The target is a LamB/YcsF family protein from Gammaproteobacteria.

Target sequence: MFVDLNSDLGESFGSWKMGNDDQILPVVTSANIACGFHAGDPLGILKTVRKAVELGVTIGAHVSYPDLVGFGRRNMDLSREELIADVLYQISALDGLAKAAGSKVQYVKPHGAL

Starting binder sequence: MTVAEVLIKHYDKRGVSYEDIEDGEDRILRVKNPEGYIILEIVLMPDGEVRLYEYDDHYKDEKSRRLSESQRFTLTVYPDQ

Co-folded model of the target and the binder:
Amino acid sequence: MFVDLNSDLGESFGSWKMGNDDQILPVVTSANIACGFHAGDPLGILKTVRKAVELGVTIGAHVSYPDLVGFGRRNMDLSREELIADVLYQISALDGLAKAAGSKVQYVKPHGAL
Amino acid sequence: MTVAEVLIKHYDKRGVSYEDIEDGEDRILRVKNPEGYIILEIVLMPDGEVRLYEYDDHYKDEKSRRLSESQRFTLTVYPDQ
């Protein structure tokens, strides 16, 4: 039997703090980590990724529309090409950070209106 | 192993503090932060249903800190095949 306890993480942006990644990461087995489009800045995301790798937490790309102000919850009328590019960019960016930390992105979890 | 035993093994390995409680037929794991405050309550029911409750730091009274069912935590059980 396998048990997965999952949470959204990495959603702070600059001085805007959301959640408590350091206290939550030891509690969960997988994490949907923000990719910078709805939340998360590069340094904050990298710190969350490094901690997830240290603890053996499975990393998923928490992809969204490019809507930081709306936390990705506003629907956006993107062309198919724009949407593919946005999703691919977010997955690749997070995977680059995960690989630099010694792991990889293992799944994708859409956020918000996406 | 039961869901509770899997979670306990995970928390013991990571040094996470928790309370393991019987409440009628339910088994409840109250997961604590390093300061000793409960941050997540995992209710394991005999029928296999799981409920997750977050604790809010908004209230000073411990009885009032418990929130409704969690919106950001999800627990999934994958049985052996």
């Amino acid at each position: 039997m396998f048990v997965d306890l999952n949470s959204d993480l990495g959603e702070s942006f600059g001085s805007w703090k959301m959640g408590n990644d350091d206290q939550i990461l030891p509690v969960v087995t997988s994490a949907n980590i923000a990719c910078g489009f709805h939340a998360g800045d590069p340094l904050g995301i990298l710190k969350t990724v490094r901690k997830a790798v240290e603890l053996g937490v499975t990393i998923g790309a928490h992809v969204s529309y490019p809507d930081l102000v709306g936390f990705g919850r506003r629907n956006m009328d993107l062309s198919r090409e724009e949407l593919i590019a946005d999703v691919l960019y977010q997955i690749s960016a997070l995977d680059g950070l995960a690989k630099a930390a010694g792991s990889k992105v293992q799944y994708v979890k859409p956020h918000g209106a996406l | 192993m039961t869901v509770a035993e899997v979670l306990i093994k995970h928390y013991d390995k990571r040094g996470v503090s928790y309370e393991d409680i019987e409440d009628g037929e339910d088994r409840i794991l109250r997961v604590k932060n390093p300061e000793g405050y409960i941050i997540l309550e995992i209710v394991l029911m005999p029928d296999g249903e799981v409920r997750l409750y977050e604790y809010d730091d908004h209230y000073k009274d411990e009885k009032s800190r418990r929130l409704s069912e969690s919106q950001r935590f999800t627990l999934t059980v994958y049985p052996d095949q």

All structures and effects on binding described here were computed, not measured.

## Variant 1: Leu7→Ile, Leu40→Phe

The Leu7→Ile, Leu40→Phe variant was predicted to bind more weakly than the starting design, which served as the initial reference. In the binder's first helix, Ile7 still met target Val3, while Phe40 in strand 3 pressed against target Leu5 and Val27, which leucine had only grazed. However, binder Val3 lost target Val3, and binder Phe73 lost target Leu5, suggesting that the new shapes disturbed neighbouring packing.

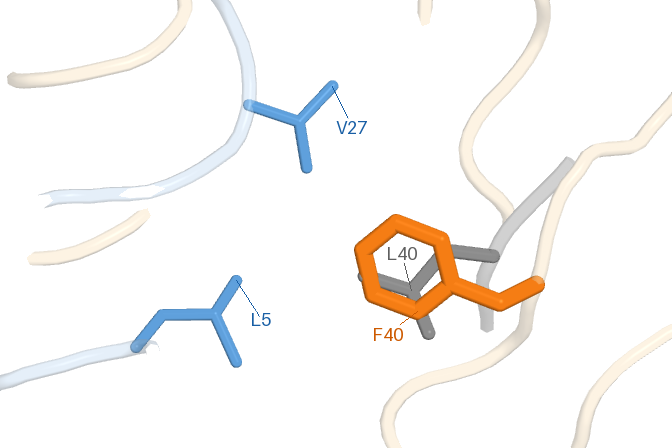
Leu40→Phe beside target Leu5 and Val27, with the old side chain gray, the new one orange and target residues blue. Only one of the repeated predictions is pictured each time, with dashes for its possible hydrogen bonds; the text counts only contacts that most of the models share.

## Variant 2: Pro34→Tyr, Thr74→Met

Under Pro34→Tyr and Thr74→Met, the modelled interface became neither stronger nor weaker. Binder loop residue 34 rested against target Gln23 either way. In strand 5, Met74 kept the backbone hydrogen bond to target Asn6, which needs no particular side chain.

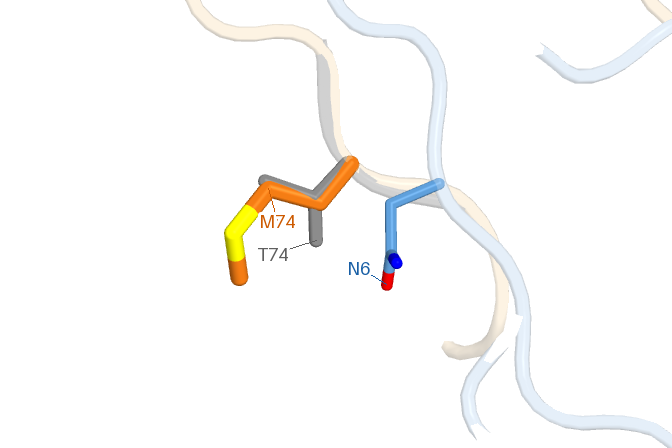
Thr74→Met beside target Asn6.

## Variant 3: Thr2→Leu, Asn33→His

Carrying Thr2→Leu and Asn33→His, the binder was impaired in predicted binding. Leu2, near its N-terminus, turned a glancing contact with target Met1 into packing. His33 in strand 2 lay against target Gln23 and hydrogen-bonded to it, as asparagine had. These contacts did not explain the loss.

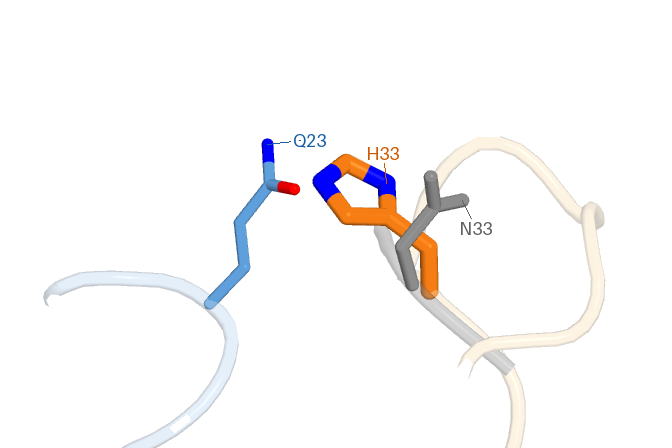
Asn33→His beside target Gln23.

## Variant 4: Arg14→Gln, Arg72→Tyr

The computed effect of Arg14→Gln with Arg72→Tyr was neutral. From helix 1, Arg14 had hydrogen-bonded to the backbone of target Leu25, Pro26, Val28 and Leu55. The shorter glutamine kept only the Leu55 bond, along with packing against Pro26 and Leu55. In the binder loop before strand 5, Tyr72 replaced faint contacts with a bond from its backbone to target Ser7 and packing against target Phe13, possibly compensating.

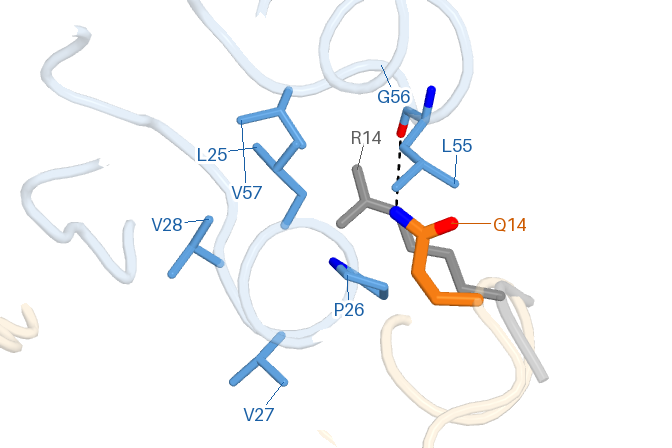
Arg14→Gln with target Leu25, Pro26, Val28, Leu55 and their neighbours.

## Variant 5: Leu7→Glu, Thr76→Ser

The Leu7→Glu, Thr76→Ser variant was a weaker predicted binder than the reference. Glu7 gave up leucine's contact with target Val3, and binder Val3 came away from target Met1 and Val3. Ser76 in strand 5 stayed backbone-paired with target Asp4. A carboxylate probably suited this nonpolar patch poorly, although serine's lower strand propensity could also have mattered.

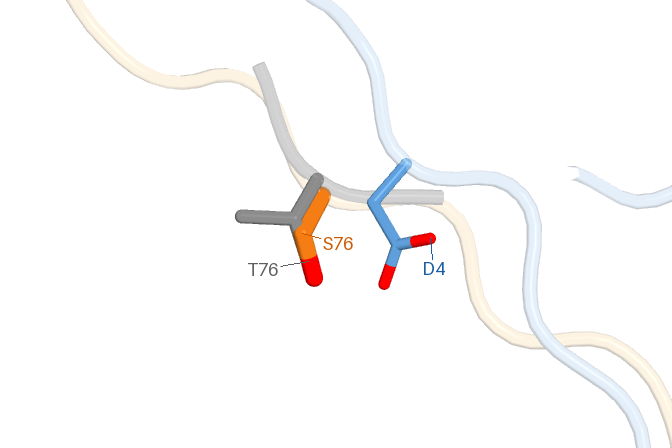
Thr76→Ser beside target Asp4.

## Variant 6: Met1→Arg, Phe73→Ser

With Met1→Arg and Phe73→Ser, the predicted interface weakened. Phe73 in strand 5 had nestled among target Leu5, Ser7, Ile24 and Val28. Serine offered only a hydrogen bond to Ser7, plausibly a poor trade for a buried ring, even though binder Arg72 gained backbone pairing with target Asp8. The binder's first residue lost only a marginal contact with target Met1.

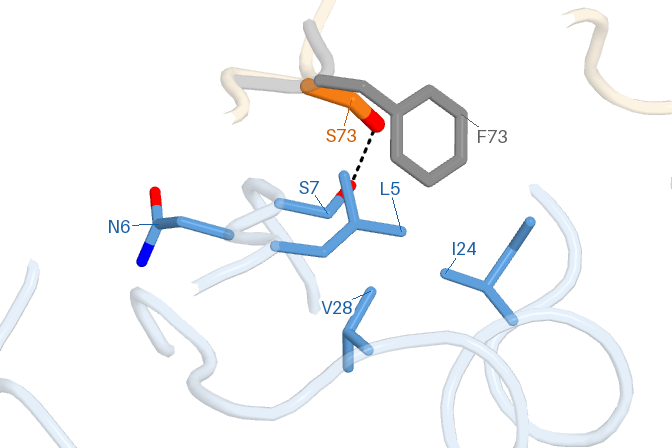
Phe73→Ser among target Leu5, Asn6, Ser7, Ile24 and Val28.

## Variant 7: Leu75→Arg, Thr76→Ser

With Leu75→Arg and Thr76→Ser, the binder was severely impaired in predicted binding. Leu75, midway along strand 5, had sat against target Val3 and Leu5, whereas arginine merely brushed Asp4 and Leu5. Binder Phe73 also lost target Leu5. Since Ser76 kept its backbone bond to target Asp4, a charge in a hydrophobic site was a plausible cause.

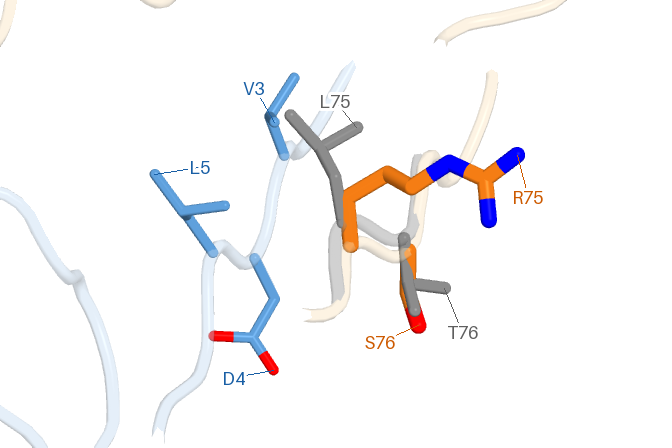
Leu75→Arg and Thr76→Ser opposite target Val3, Asp4 and Leu5.

## Variant 8: Leu40→Val, Phe73→Tyr

Leu40→Val with Phe73→Tyr was detrimental to computed binding. Tyr73 retained phenylalanine's partners, and both new side chains reached target Val27. Elsewhere, binder Ile39 gained packing, but binder Arg14, Val31 and Asn33 lost theirs against target Pro26, Val27 and Gln23, respectively. The added hydroxyl or the shorter, branched valine may have shifted the fit against this target helix.

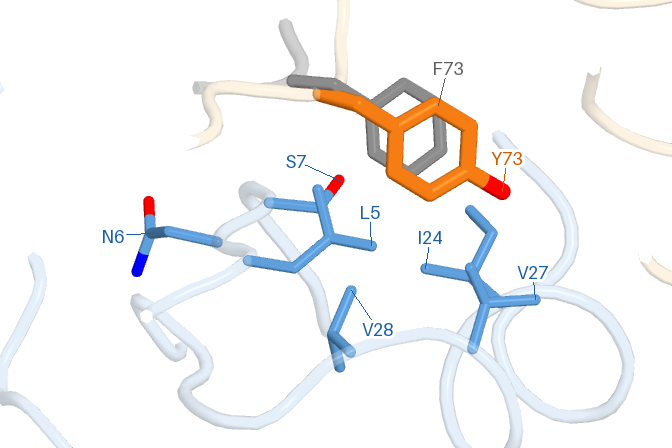
Phe73→Tyr among target Leu5, Ser7, Ile24, Val27 and Val28.

## Variant 9: Leu52→Ala, Asp80→Gln

The Leu52→Ala, Asp80→Gln variant was expected to bind more weakly than the reference. Ala52 in strand 4 lost leucine's light touch on target Leu5. Near the binder's C-terminus, Gln80 lacked aspartate's hydrogen bond to the backbone of target Met1. Either that missing bond or a cavity left by alanine could have contributed.

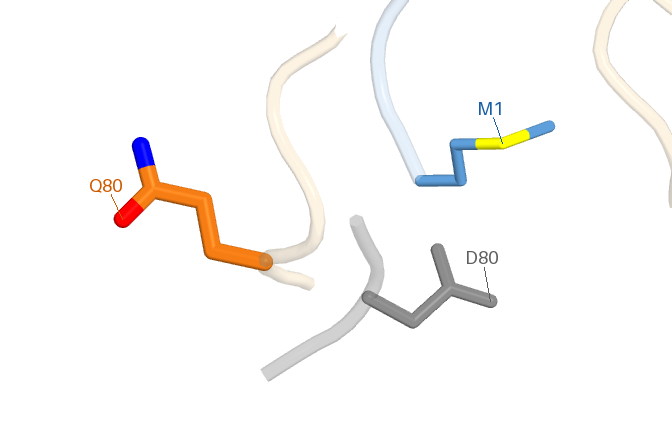
Asp80→Gln beside target Met1.

## Variant 10: Val16→Phe, Asn33→Tyr

Under Val16→Phe and Asn33→Tyr, the modelled interface became weaker. Phe16, in the loop after helix 1, extended valine's contact with target Pro26 to include Val27, and Tyr33 preserved the interactions with target Gln23. Binder Ile39 and Phe73 also reached target Val27, while binder Val31 lost it. The contacts gave no clear reason for the decline.

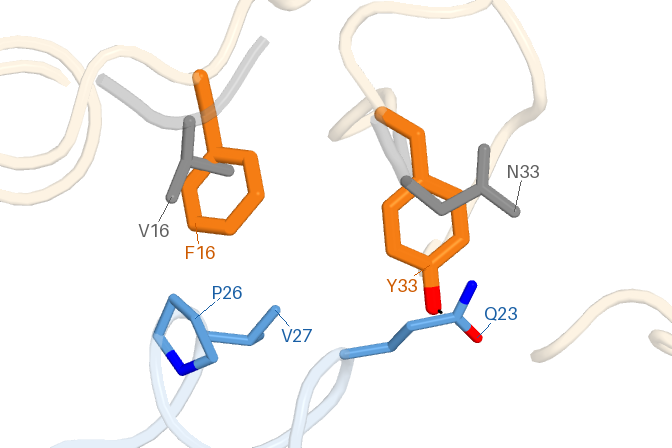
Val16→Phe and Asn33→Tyr near target Gln23, Pro26 and Val27.

## Variant 11: Arg72→Asn, Phe73→Leu

Carrying Arg72→Asn and Phe73→Leu, the binder was essentially unchanged in predicted binding. Residue 72 only skimmed the target before and after. Leu73 lost target Ile24 and Val28 but held on to Leu5 and Ser7, suggesting that a smaller, fully nonpolar side chain could suffice.

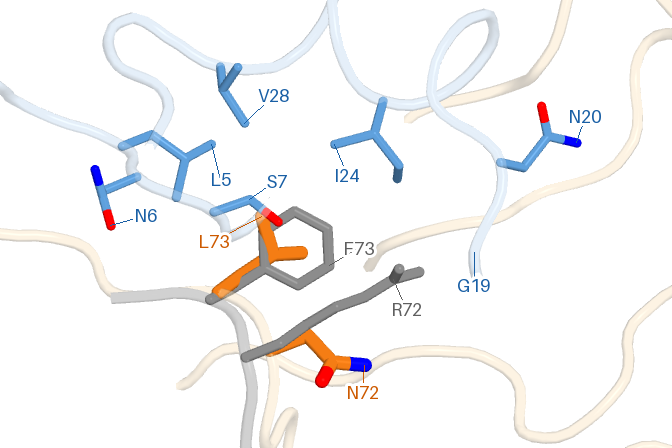
Arg72→Asn and Phe73→Leu with target residues including Leu5, Ser7, Ile24 and Val28.

## Variant 12: Arg72→Ala, Leu75→Thr

The predicted effect of Arg72→Ala with Leu75→Thr was strongly detrimental. Ala72, like arginine, made only marginal contacts, while Thr75 lost leucine's close packing against target Val3 and Leu5. Position 72 had tolerated other replacements, so the short, polar threonine was the likelier cause, although it was not tested alone.

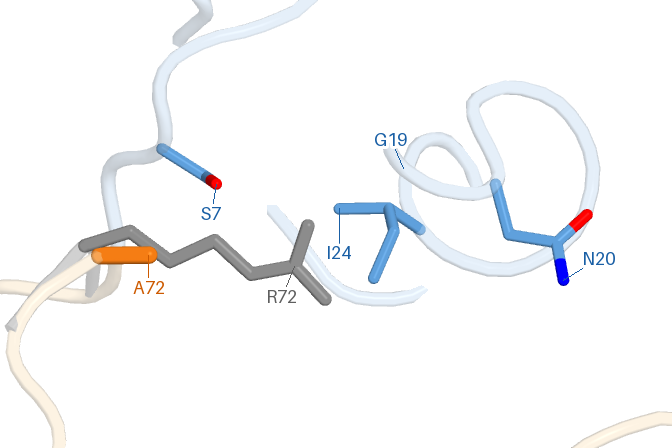
Arg72→Ala near target Ser7, Gly19, Asn20 and Ile24.

## Variant 13: Arg14→Ile, Tyr78→His

The Arg14→Ile, Tyr78→His variant was modelled as a weaker binder than the reference. His78 in strand 5 kept both backbone pairing and packing with target Phe2. Ile14 retained only packing against target Pro26. Unlike arginine or glutamine, its side chain cannot donate hydrogen bonds to the target backbone, which may explain the loss.

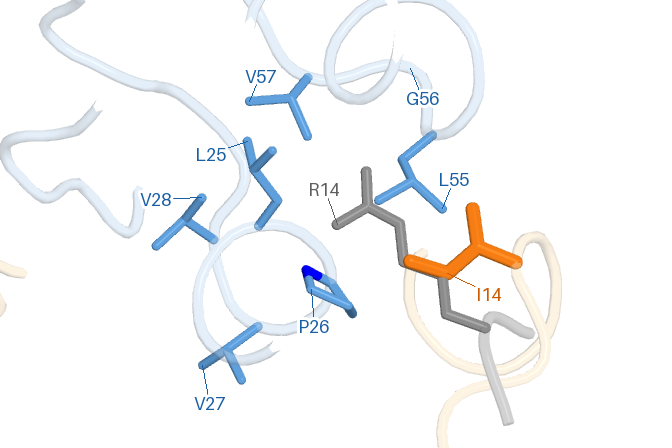
Arg14→Ile with target Leu25, Pro26, Val28, Leu55 and their neighbours.

## Variant 14: Tyr11→Arg, Ile39→Arg

With Tyr11→Arg and Ile39→Arg, the computed interface became much weaker. Tyr11 in helix 1 had lain against target Val27 and hydrogen-bonded to its backbone, and arginine did neither. Arg39 in strand 3 went beyond isoleucine's faint contacts, bonding to target Gln23 and packing against Gln23 and Ile24. Those gains perhaps could not offset losing the ring and placing charges beside a hydrophobic surface.

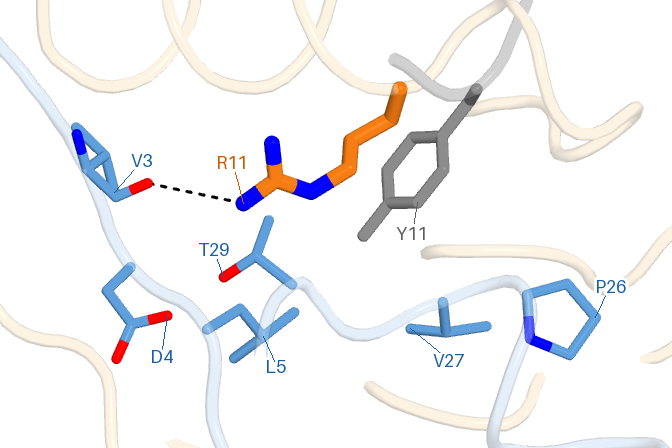
Tyr11→Arg with target residues including Leu5, Val27 and Thr29.

## Variant 15: Arg30→Leu, Glu62→Gly

Carrying Arg30→Leu and Glu62→Gly, the binder improved in predicted binding and replaced the starting design as the reference. Neither position 30 in strand 2 nor position 62 in a loop made lasting contact with the target, before or after, and binder Phe73 lost its packing against target Leu5. The contacts did not explain the gain, which might have come through the binder's own fold.

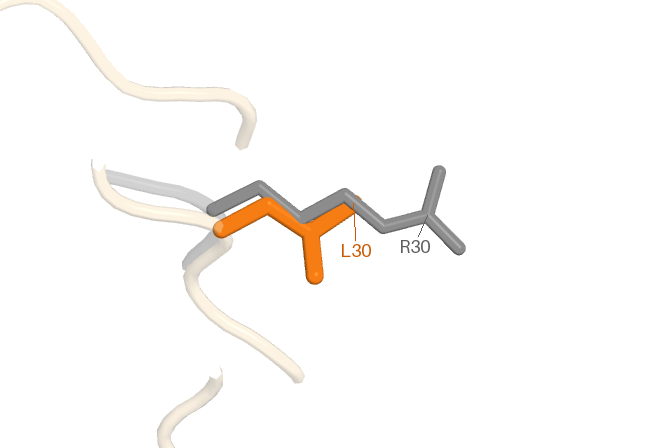
Arg30→Leu, with no target residue near enough to show.

## Variant 16: Arg72→Gln, Leu75→Gln

Arg72→Gln with Leu75→Gln was highly detrimental to modelled binding. In the new reference, Arg72 rested against target Asp8, and Gln72 instead hydrogen-bonded to target Ser7 and the Asp8 backbone. Gln75 still lay against target Val3 and Leu5. Filling that space was apparently not enough, probably because burying a polar amide is costly.

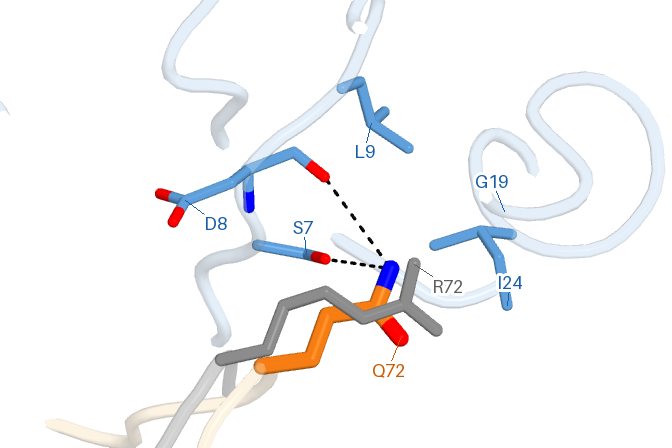
Arg72→Gln near target Ser7, Asp8, Leu9, Gly19 and Ile24.

## Variant 17: Thr74→Ser, Asp80→Asn

The Thr74→Ser, Asp80→Asn variant was about level with the reference in predicted binding and was not kept. Ser74 preserved the backbone pairing with target Asn6. Asn80, similar in length to aspartate, maintained the bond to the target Met1 backbone that the longer glutamine had lost, and added packing there.

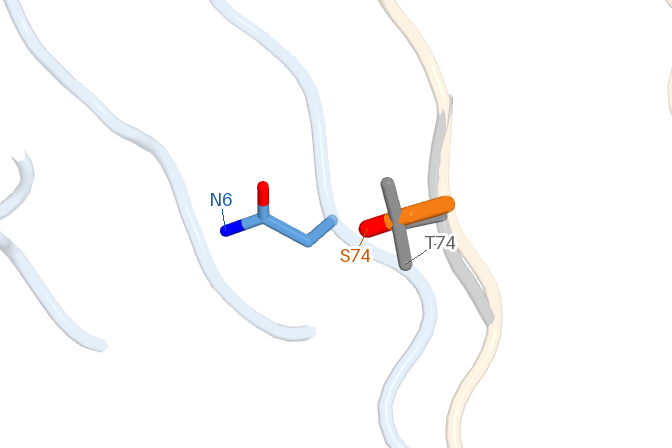
Thr74→Ser beside target Asn6.

## Variant 18: Tyr11→Phe, Thr74→Ser

Under Tyr11→Phe and Thr74→Ser, the predicted interface became stronger, and both changes entered the reference. Phe11 gave up tyrosine's hydrogen bond but packed against target Leu5 as well as Val27. Binder His10 now bonded to the target Val27 backbone, and binder Val16 also reached that residue. Ser74 kept its pairing with target Asn6 and had appeared in a neutral variant, so better nonpolar burial at position 11 was the likelier, though unproven, explanation.

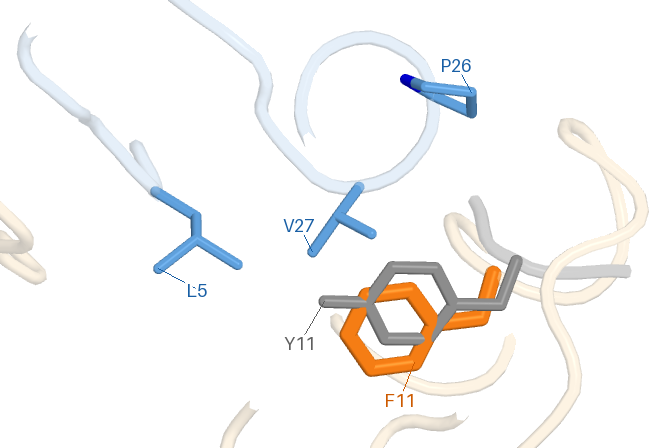
Tyr11→Phe beside target Leu5, Pro26 and Val27.

## Variant 19: Ile42→Leu, Asp57→Tyr

With Ile42→Leu and Asp57→Tyr, the binder's computed binding was about unchanged, and the reference stood. Leu42 in strand 3 firmed up a slight contact with target Leu5, perhaps offset by binder Val3 and Phe11 losing target Val3 and Val27, respectively. Loop residue Tyr57 lost aspartate's faint contacts with target Asn20 and Gln23.

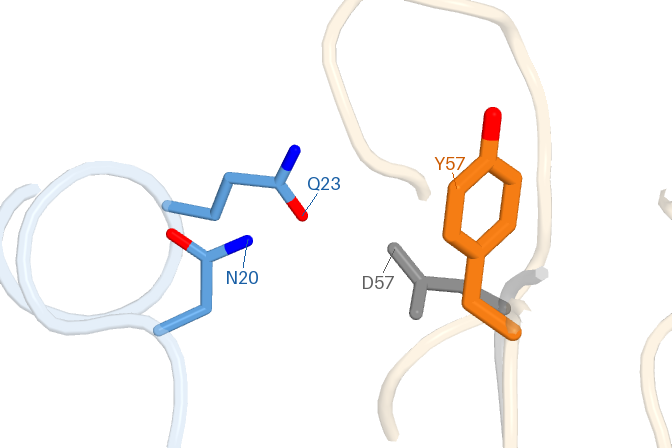
Asp57→Tyr with target Asn20 and Gln23.

## The best design and what the predictions favored

The best design was variant 18, carrying Tyr11→Phe, Arg30→Leu, Glu62→Gly and Thr74→Ser. It was predicted to bind far better than the start, with a confidently modelled interface.

Final sequence: MTVAEVLIKHFDKRGVSYEDIEDGEDRILLVKNPEGYIILEIVLMPDGEVRLYEYDDHYKDGKSRRLSESQRFSLTVYPDQ

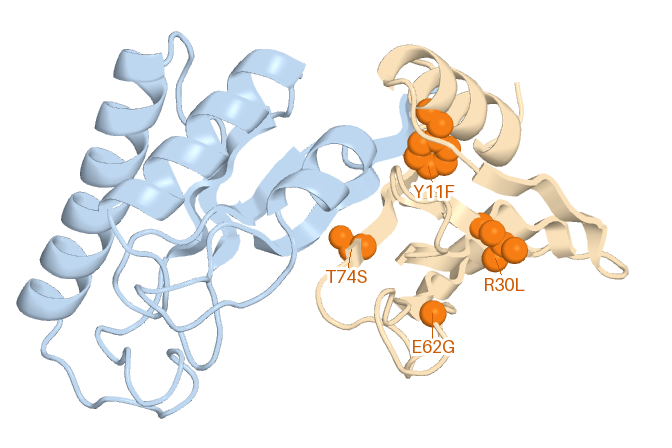
The final complex, with the target pale blue, the binder pale orange and the side chains that differ from the start as orange spheres.

The predictions favored a binder that paired a strand with the target's N-terminal strand and covered the adjoining hydrophobic surface. Binder residues 72, 74, 76 and 78 made backbone bonds to target Asp8, Asn6, Asp4 and Phe2, respectively, and positions 72 and 74 accepted varied side chains. The intervening positions appeared more demanding. Leucine was favored at 75, against target Val3 and Leu5, and phenylalanine or leucine at 73.

On the binder's first helix, the favored set was Leu7 against target Val3, Phe11 against target Leu5 and Val27, and a long hydrogen-bond donor at 14 reaching the target backbone around Leu55. Aspartate or asparagine at binder position 80 held the backbone of target Met1.

Because changes came in pairs, these individual preferences remain inferences. The clearest things to avoid were polar or charged residues at 75 and the arginine pair at 11 and 39. Extra bulk was no reliable route either, since variants that added aromatic contacts at 16 or 40 were predicted to bind more weakly.